# Mutating a minibinder against ribonuclease III

The starting design is a 94-residue minibinder, two helices joined by a loop, set against ribonuclease III from Methanomicrobiales.

Target: MEAILYENSRMPLHQATMRLSTIRERLHIGSLFGKKLPRHPELAGRDRGAELRALLAVPPFGITNVSDAALNLYDQALTHRSYANGGEYPVAAVEDNERLEFLGNYVLDFIIADHIYDAYDLPPGEMNRRLQVTRNTKLADIVLEQGLGIDGAIRRKGQALTDSIIADAFEALIGAIFLDRGLDVAREVVLAIFEDEIAECDTHRNYRGRLQEYVAQQDLGSLAYDYRQTGPGNCPVWAARVTVGGIPLGKGEARTKQGAAMLAAKEALVHLGEE

Starting design: GDEKKLRKMKEKIKFKKELKKFKKKAGNFYRQLDELEDKFNKNFDKAGDTGDYTPEEQKEFDALMKELDEIEAAVDKAVKSMEEKYKEYLRKMQ

Predicted starting complex, target first:
């Protein structure tokens, strides 16, 4: 390790900050592959409205043409209580994000629960387990891992950035998107962020759902099931075969199509090293 | 199925698992870096940024620089590990 000597150096805080920025750059996936990728727009030192518009315009948000009135809502969503309490008061346009967080929590849960219900054939206990992607620590991980930029846009004063503050701001932002653009836009944003995370939660009993998630997460191509009735006519048995990316990976037999498909999916997961 | 196709599929899956692990580590590093930057700014965001610190301030600044060094070393290790996995993945995909 190089000795850290601040001799002759002016602006030691600035130099520390530059070093932190360099470390952040090394963590970007594009840097690992030697390809220069577009970075999230820099928000520091710019007009707040311009900062918010820049954050919202890029994927996964993709929200453009934000009115001045809507900016107040997004500004509120990204304002921690410490900033609202620490500023000049009272200021109606500088409310903290707690009411938006409340709304956004329910919007987020609804969107994800609705998606789980539509995308997977699971009992309620398994659906609840997948809904756990909305827990505060998981939300903070997702915001940071995907480089959403929310963490850098949160206004706070004298308050260290925590997982809870990041998660609350994310939920508040979803609430703001819902109020500004409606449920369909909020759903598109949420699913763009969460679909892979929801798919990863399938661990135990729904082999069909687990295989579907795995195939999607790993980008393995198409997933298809073929069925054939076998056995005597008065005691039918169903055979299922599952094909992943054109490769037959599993077979199963059961008294129902659904049971046969589950066994075929289990065998495919074994071949893929996942069971 | 083609055995070569299945092997490549399994290698792609293995690499994507490693990439996801790295993304999670990167998220944790981003949080640590943000917390450290907040400490620097909260304690040392002074007009001029001259480095004219009291002995107590210098001790605190040096402690934060040590935290920075430790995070940097951990990041370098994680990045190098992931770079090696990527190179091996490319080799296996030929």
């Amino acid at each position: 390790m190089e000795a850290i000597l601040y001799e002759n150096s002016r602006m030691p805080l600035h130099q520390a900050t530059m070093r932190l920025s360099t470390i952040r750059e090394r963590l970007h996936i594009g840097s690992l592959f030697g390809k220069k990728l577009p970075r999230h727009p820099e928000l520091a030192g710019r007009d707040r409205g311009a900062e918010l518009r820049a954050l919202l315009a890029v994927p996964p948000f993709g929200i453009t043409n934000v009115s001045d009135a809507a900016l107040n809502l997004y500004d509120q969503a990204l304002t921690h209580r410490s900033y609202a309490n620490g500023g000049e008061y009272p200021v109606a346009a500088v409310e903290d994000n707690e009411r938006l967080e409340f709304l956004g929590n329910y919007v987020l849960d609804f969107i994800i629960a609705d998606h789980i219900y539509d995308a997977y054939d699971l009992p309620p206990g398994e659906m609840n387990r997948r809904l756990q992607v909305t827990r505060n620590t998981k939300l903070a991980d997702i915001v940071l891992e995907q480089g959403l930029g929310i963490d850098g846009a949160i206004r706070r004063k004298g308050q260290a950035l925590t997982d809870s503050i990041i998660a609350d701001a994310f939920e508040a932002l979803i609430g703001a998107i819902f109020l500004d653009r409606g449920l369909d836009v909020a759903r598109e944003v949420v699913l763009a962020i969460f679909e892979d995370e929801i798919a990863e939660c399938d661990t135990h009993r729904n082999y069909r759902g687990r295989l579907q998630e795995y195939v999607a997460q790993q980008d393995l191509g198409s997933l298809a099931y073929d069925y054939r009735q076998t056995g005597p006519g008065n005691c039918p048995v169903w055979a299922a075969r599952v094909t992943v990316g054109g490769i037959p990976l599993g077979k199963g037999e059961a008294r129902t199509k659904q049971g046969a498909a589950m066994l075929a999916a289990k065998e495919a997961l074994v071949h893929l090293g996942e069971e | 199925g083609d055995e070569k196709k299945l092997r490549k599929m399994k290698e792609k899956i293995k690499f994507k698992k490693e990439l996801k692990k790295f993304k999670k580590k990167a998220g944790n590093f981003y949080r640590q870096l943000d917390e450290l930057e907040d400490k620097f700014n909260k304690n040392f965001d002074k007009a001029g940024d001259t480095g004219d610190y009291t002995p107590e301030e210098q001790k605190e600044f040096d402690a934060l620089m040590k935290e920075l060094d430790e995070i940097e070393a951990a990041v370098d290790k994680a990045v190098k590990s992931m770079e090696e996995k990527y190179k091996e993945y490319l080799r296996k995909m030929q």

Both helices lie along the target's helical stretch from P12 to F33, combining hydrophobic contacts with salt bridges to its R19, R24 and R26. The binder's loop meets target M11 to H14, and its N-terminal end reaches target L220. All structures and outcomes here are computed, and none is measured experimentally. Each candidate is compared with the parent sequence, the best design so far.

## L6→F/M9→L

Q: In the first helix, L6 grazes target I247 and L249, while M9 rests on target L220 and V244. What do other hydrophobic residues do here?

A: Predicted affinity is essentially unchanged, so the parent sequence stays. F6 sits against target L249, and L9 against L220 and L272, apparently an even trade.

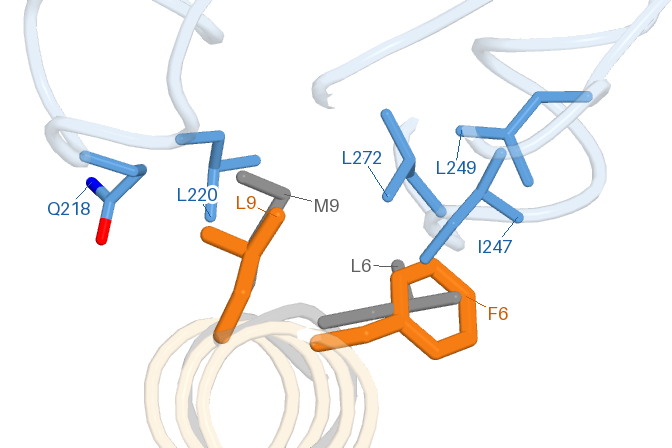
L6→F/M9→L near target L220, I247, L249 and L272, with the old binder overlaid on the new pose; old side chains are gray, new ones orange and target residues blue. In every panel, a dashed line is a polar contact in that particular model; only those that persist from model to model count as bonds in the text.

## D34→Y/L68→M

Q: D34, in the first helix, pairs with target R24 but sits near the like-charged D151. L68, in the second, touches target R19 and L20. What follows from replacing both?

A: Predicted affinity increases greatly, and this becomes the parent sequence. Y34 lies against target R24, D151 and L161 and hydrogen-bonds to D151, while M68 also reaches target A16 and I23. Binder D38 gains contacts with target A160 and L161. Exchanging charge repulsion for a hydrogen bond plausibly helps, though the mutations arrive together.

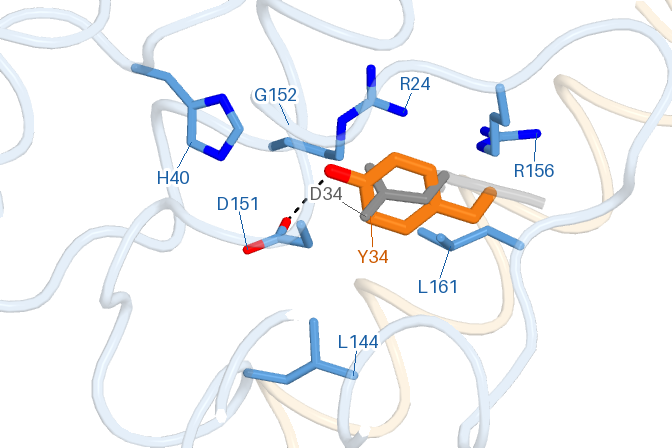
D34→Y with target R24, D151, G152, R156 and L161.

## F61→Y/M68→L

Q: F61, in the second helix, touches target P12, and M68 spans target A16, R19, L20 and I23. How do tyrosine and a return to leucine compare?

A: Predicted binding holds level, and neither is kept. Y61 adds a hydrogen bond to the target's P12 backbone, while L68 gives up A16 and I23. Unless these effects cancel, Y34 probably supplied most of the earlier gain.

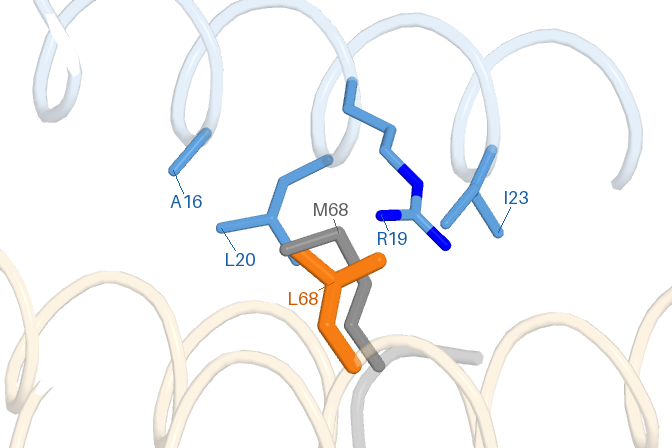
M68→L with target A16, R19, L20 and I23.

## D38→A/D49→N

Q: D38, in the first helix, forms a salt bridge with target R156. Loop residue D49 hydrogen-bonds to the target backbone at L13 and H14. What if both lose their charge?

A: The result is a much poorer predicted binder. A38 has no lasting contact, and N49 only brushes target M11. Aspartate probably suits the exposed backbone NH groups at the start of a target helix better than asparagine does, but either mutation could be responsible.

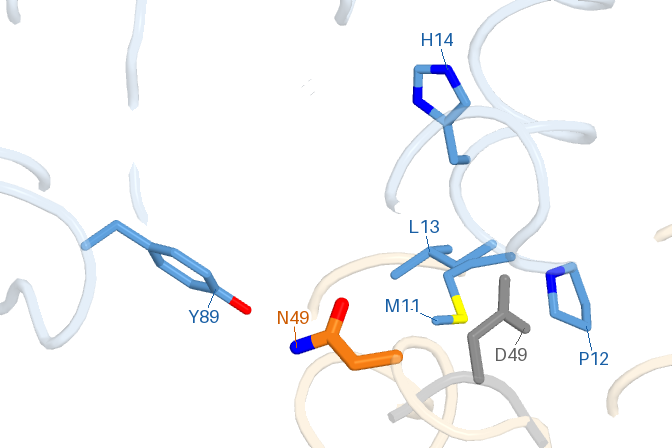
D49→N with target M11, P12, L13 and H14.

## K23→P/D49→N

Q: K23, in the first helix, contacts target I29 and E145, and D49 holds the target's L13 and H14 backbone. How do proline and asparagine fare?

A: They are expected to hurt badly, and the model cannot place the binder reliably. Proline may disrupt the helix, and N49 is now common to two large losses.

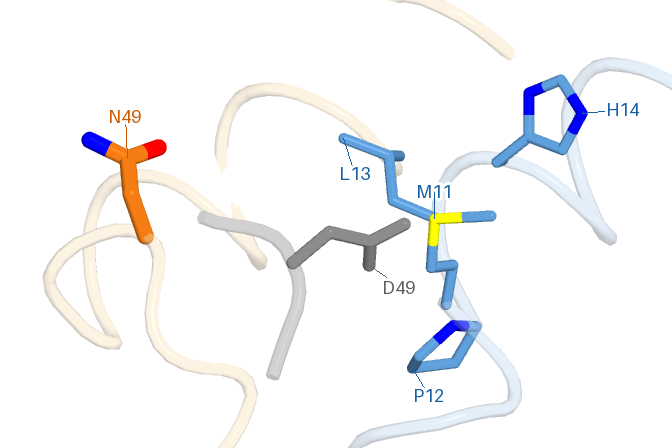
D49→N, overlaid on the earlier design's pose, with target M11 to H14.

## D38→Q/Y53→T

Q: D38 engages target R156, A160 and L161, while Y53 in the loop leans on target P12. Can neutral polar residues stand in?

A: Predicted affinity decreases sharply. Q38 just reaches target L161, T53 makes no stable contact, and binder Y34 loses its hold on target R24 and its hydrogen bond to D151. Both replacements of D38 remove the salt bridge, suggesting its charge matters, though neither is tested alone.

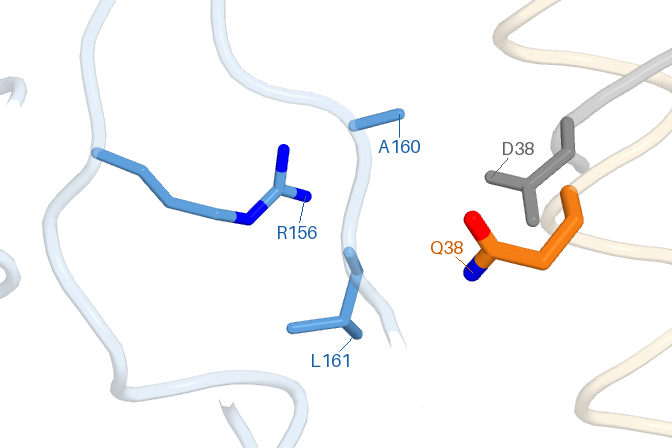
D38→Q with target R156, A160 and L161.

## Y30→D/G51→M

Q: Y30, in the first helix, touches target R24, L27 and L144 and hydrogen-bonds to the R24 backbone. Loop residue G51 skims target P12. What does this pair do?

A: It gives a far poorer predicted binder, with no dependable pose. A short acid may be unable to cover the target's leucines, and the loop may need glycine's flexibility.

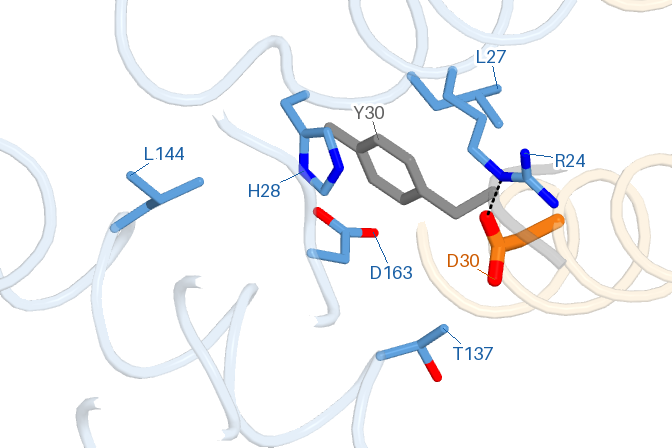
Y30→D with target R24, L27, L144 and D163.

## L6→F/Y30→R

Q: L6 lightly touches target I247 and L249, and Y30 lies across target R24, L27 and L144. What about phenylalanine and arginine?

A: This is a better predicted binder and becomes the parent sequence. F6 meets target L249. R30 retains target L27 and L144 and hydrogen-bonds to the L144 backbone. Its long chain can cover leucines as aspartate's cannot, and it is the likelier contributor, since the earlier candidate with F6 showed no gain.

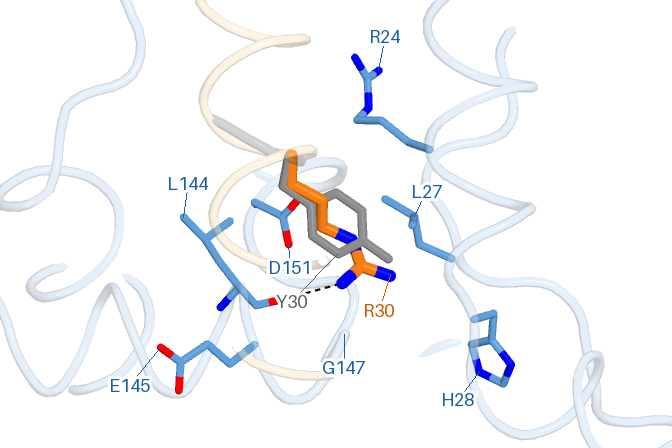
Y30→R with target R24, L27, L144, E145 and D151.

## K5→M/K23→Y

Q: In the first helix, K5 grazes target I247 and K23 rests on target I29. What happens with less polar side chains?

A: Predicted affinity decreases, so the parent sequence stands. M5 remains marginal, and Y23 only skims target I29 and E145, although binder V79 gains I29. Lysine may fit better beside the acidic E145.

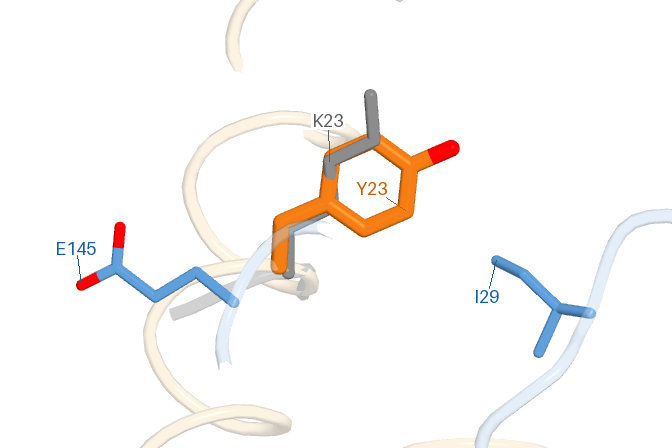
K23→Y with target I29 and E145.

## F6→V/K12→I

Q: F6 contacts target L249, and nearby K12 brushes target Q218. Do branched side chains matter here?

A: They make little predicted difference and are not kept. V6 meets target D219 and G221 instead, while I12 has no persistent partner. This end of the binder seems tolerant.

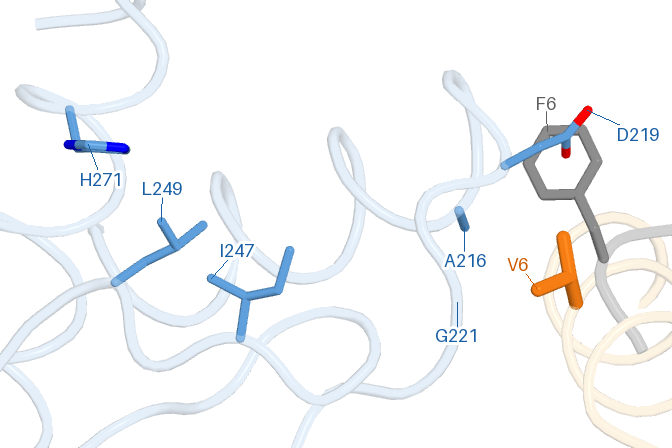
F6→V with target D219, G221, I247 and L249.

## K17→R/E37→K

Q: In the first helix, K17 is at the fringe of target E274, while E37 touches target L20 and pairs with R24. What comes of these swaps?

A: A steep decrease in predicted affinity, with no trustworthy placement. The charge reversal is the likelier cause, as it would put lysine beside target R24.

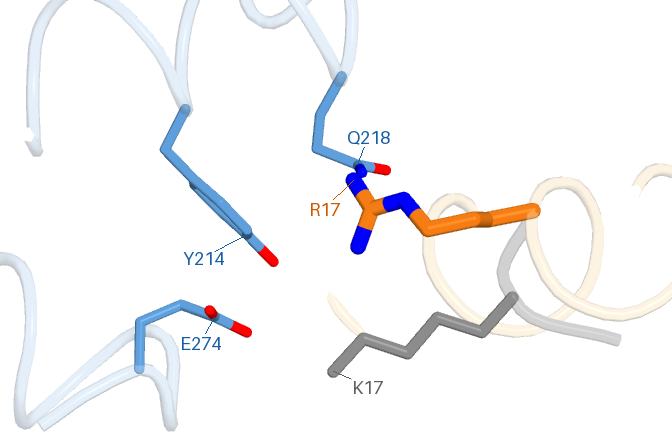
K17→R, overlaid on the earlier design's pose, with target Y214, Q218 and E274.

## K20→R/D45→T

Q: K20, in the first helix, has no stable target partner, and loop residue D45 touches target L13. How does this candidate compare?

A: Its predicted affinity is about the same, and the parent sequence remains. R20 forms a salt bridge with target E197 and touches E200, while T45 loosens from L13. An exposed salt bridge may add little, or the changes may offset.

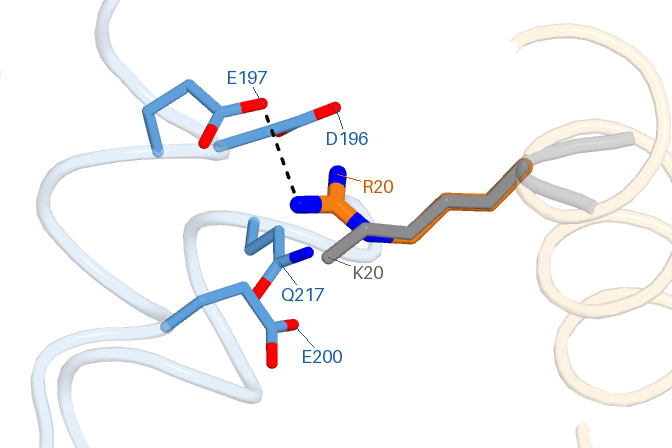
K20→R with target D196, E197, E200 and Q217.

## K5→Y/Y34→E

Q: K5 skims target I247. Y34 lies against target R24 and L161 and hydrogen-bonds to D151 and the G152 backbone. What is the effect of this pair?

A: It is expected to hurt greatly. The binder shifts, leaving Y5 grazing target Q212 and E34 grazing R24. Binder R30 loses target L144, and binder R31 its salt bridge to target D141. Like the original aspartate, glutamate probably sits poorly near target D151.

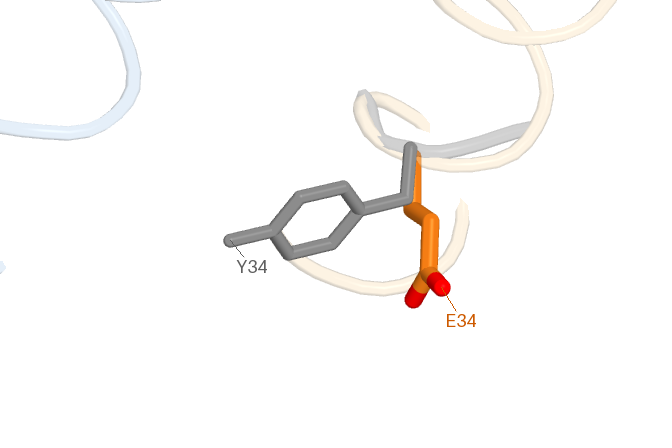
Y34→E, with the old binder overlaid on the new pose and no target residue near enough to draw.

## G27→I/E37→I

Q: G27, in the first helix, lies just within reach of target L144 and E145, while E37 bridges to target R24. How does isoleucine do at both?

A: Predicted binding is far poorer, and the pose is uncertain. Losing the R24 salt bridge could explain both E37 candidates, though I27 may also crowd the target.

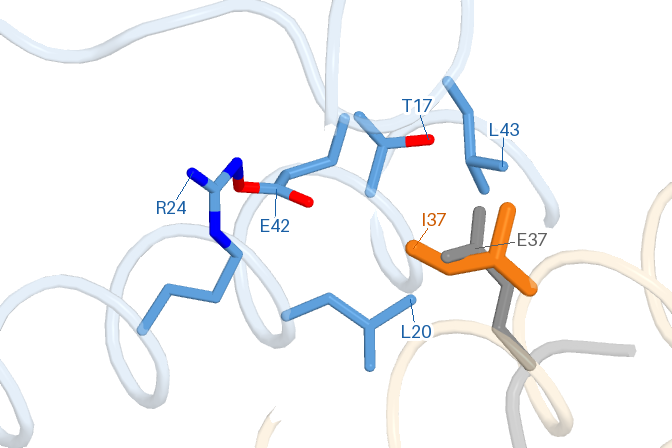
E37→I with target T17, L20 and R24.

## K24→R/A26→W

Q: In the first helix, K24 pairs with target E145 and A26 touches target L27. What do larger side chains bring?

A: Predicted affinity decreases greatly. W26 spreads over target L27, H28, I29 and L32, but binder R24 loses the salt bridge. Binder R30 trades its hydrogen bond to target L144 for bonds to target R24 and D151, and binder V75 leaves target I23. The bulk may displace useful contacts.

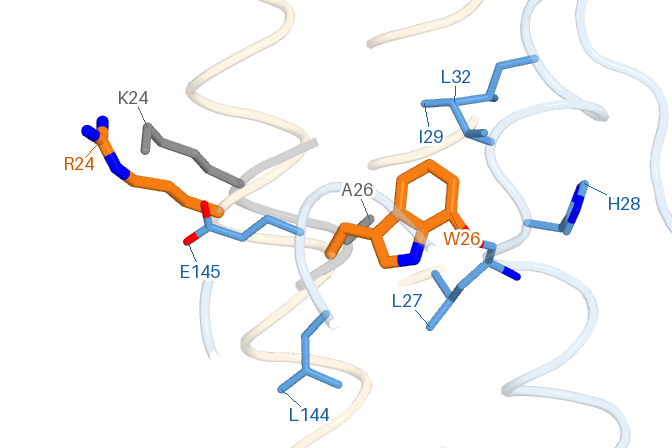
K24→R/A26→W with target L27, H28, I29, L32 and E145.

## K12→R/R31→N

Q: K12 brushes target Q218. R31, also in the first helix, forms salt bridges with target D141 and D163 and touches L144. Where does this pair lead?

A: To a much poorer predicted binder. R12 stays marginal, N31 only grazes target L144, and binder R30 loses its hydrogen bond there. Asparagine probably lacks the reach and charge for this acidic patch.

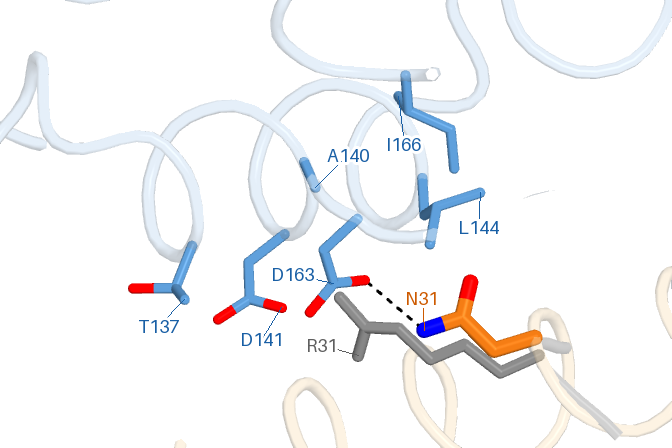
R31→N with target D141, L144 and D163.

## The final design

The best design carries L6→F/Y30→R/D34→Y/L68→M. It is a far better predicted binder than the start, with a confidently modelled interface.

Final sequence: GDEKKFRKMKEKIKFKKELKKFKKKAGNFRRQLYELEDKFNKNFDKAGDTGDYTPEEQKEFDALMKEMDEIEAAVDKAVKSMEEKYKEYLRKMQ

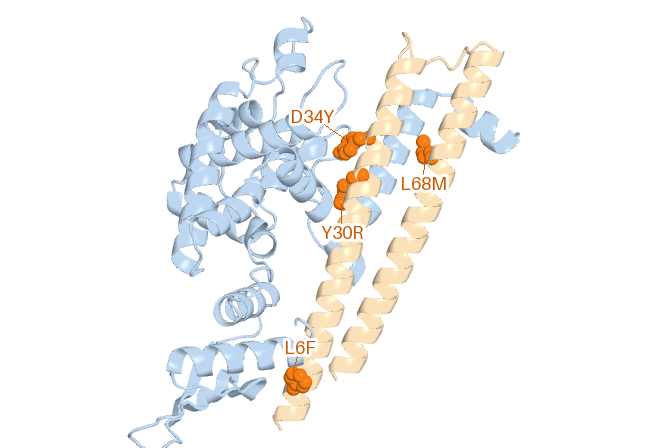
The final complex, with the target pale blue, the binder pale orange and side chains that differ from the start as orange spheres.

## What this target wants

With mutations always paired, single-position preferences are inferences. The predictions favor a core in the binder's first helix: a long hydrogen-bond donor at 30 against target L144, arginine at 31 for target D141 and D163, tyrosine at 34 beside target D151, and acids at 37 and 38 for target R24 and R156. In the loop, they favor aspartate at 49 against the target's L13 and H14 backbone.

Binder L33, F40, M68 and V75 cover the target's hydrophobic face, and binder D69, E72 and D76 pair with its R19 and R26, though of these only position 68 is varied. Binder positions 6, 9, 20, 45, 61 and 68 appear tolerant.

The predictions disfavor acids at binder 30 or 34, loss of charge at 31, 37, 38 or 49, proline within the first helix, and bulky residues at 23, 26 or 27. Extra contacts alone do not ensure better predicted binding.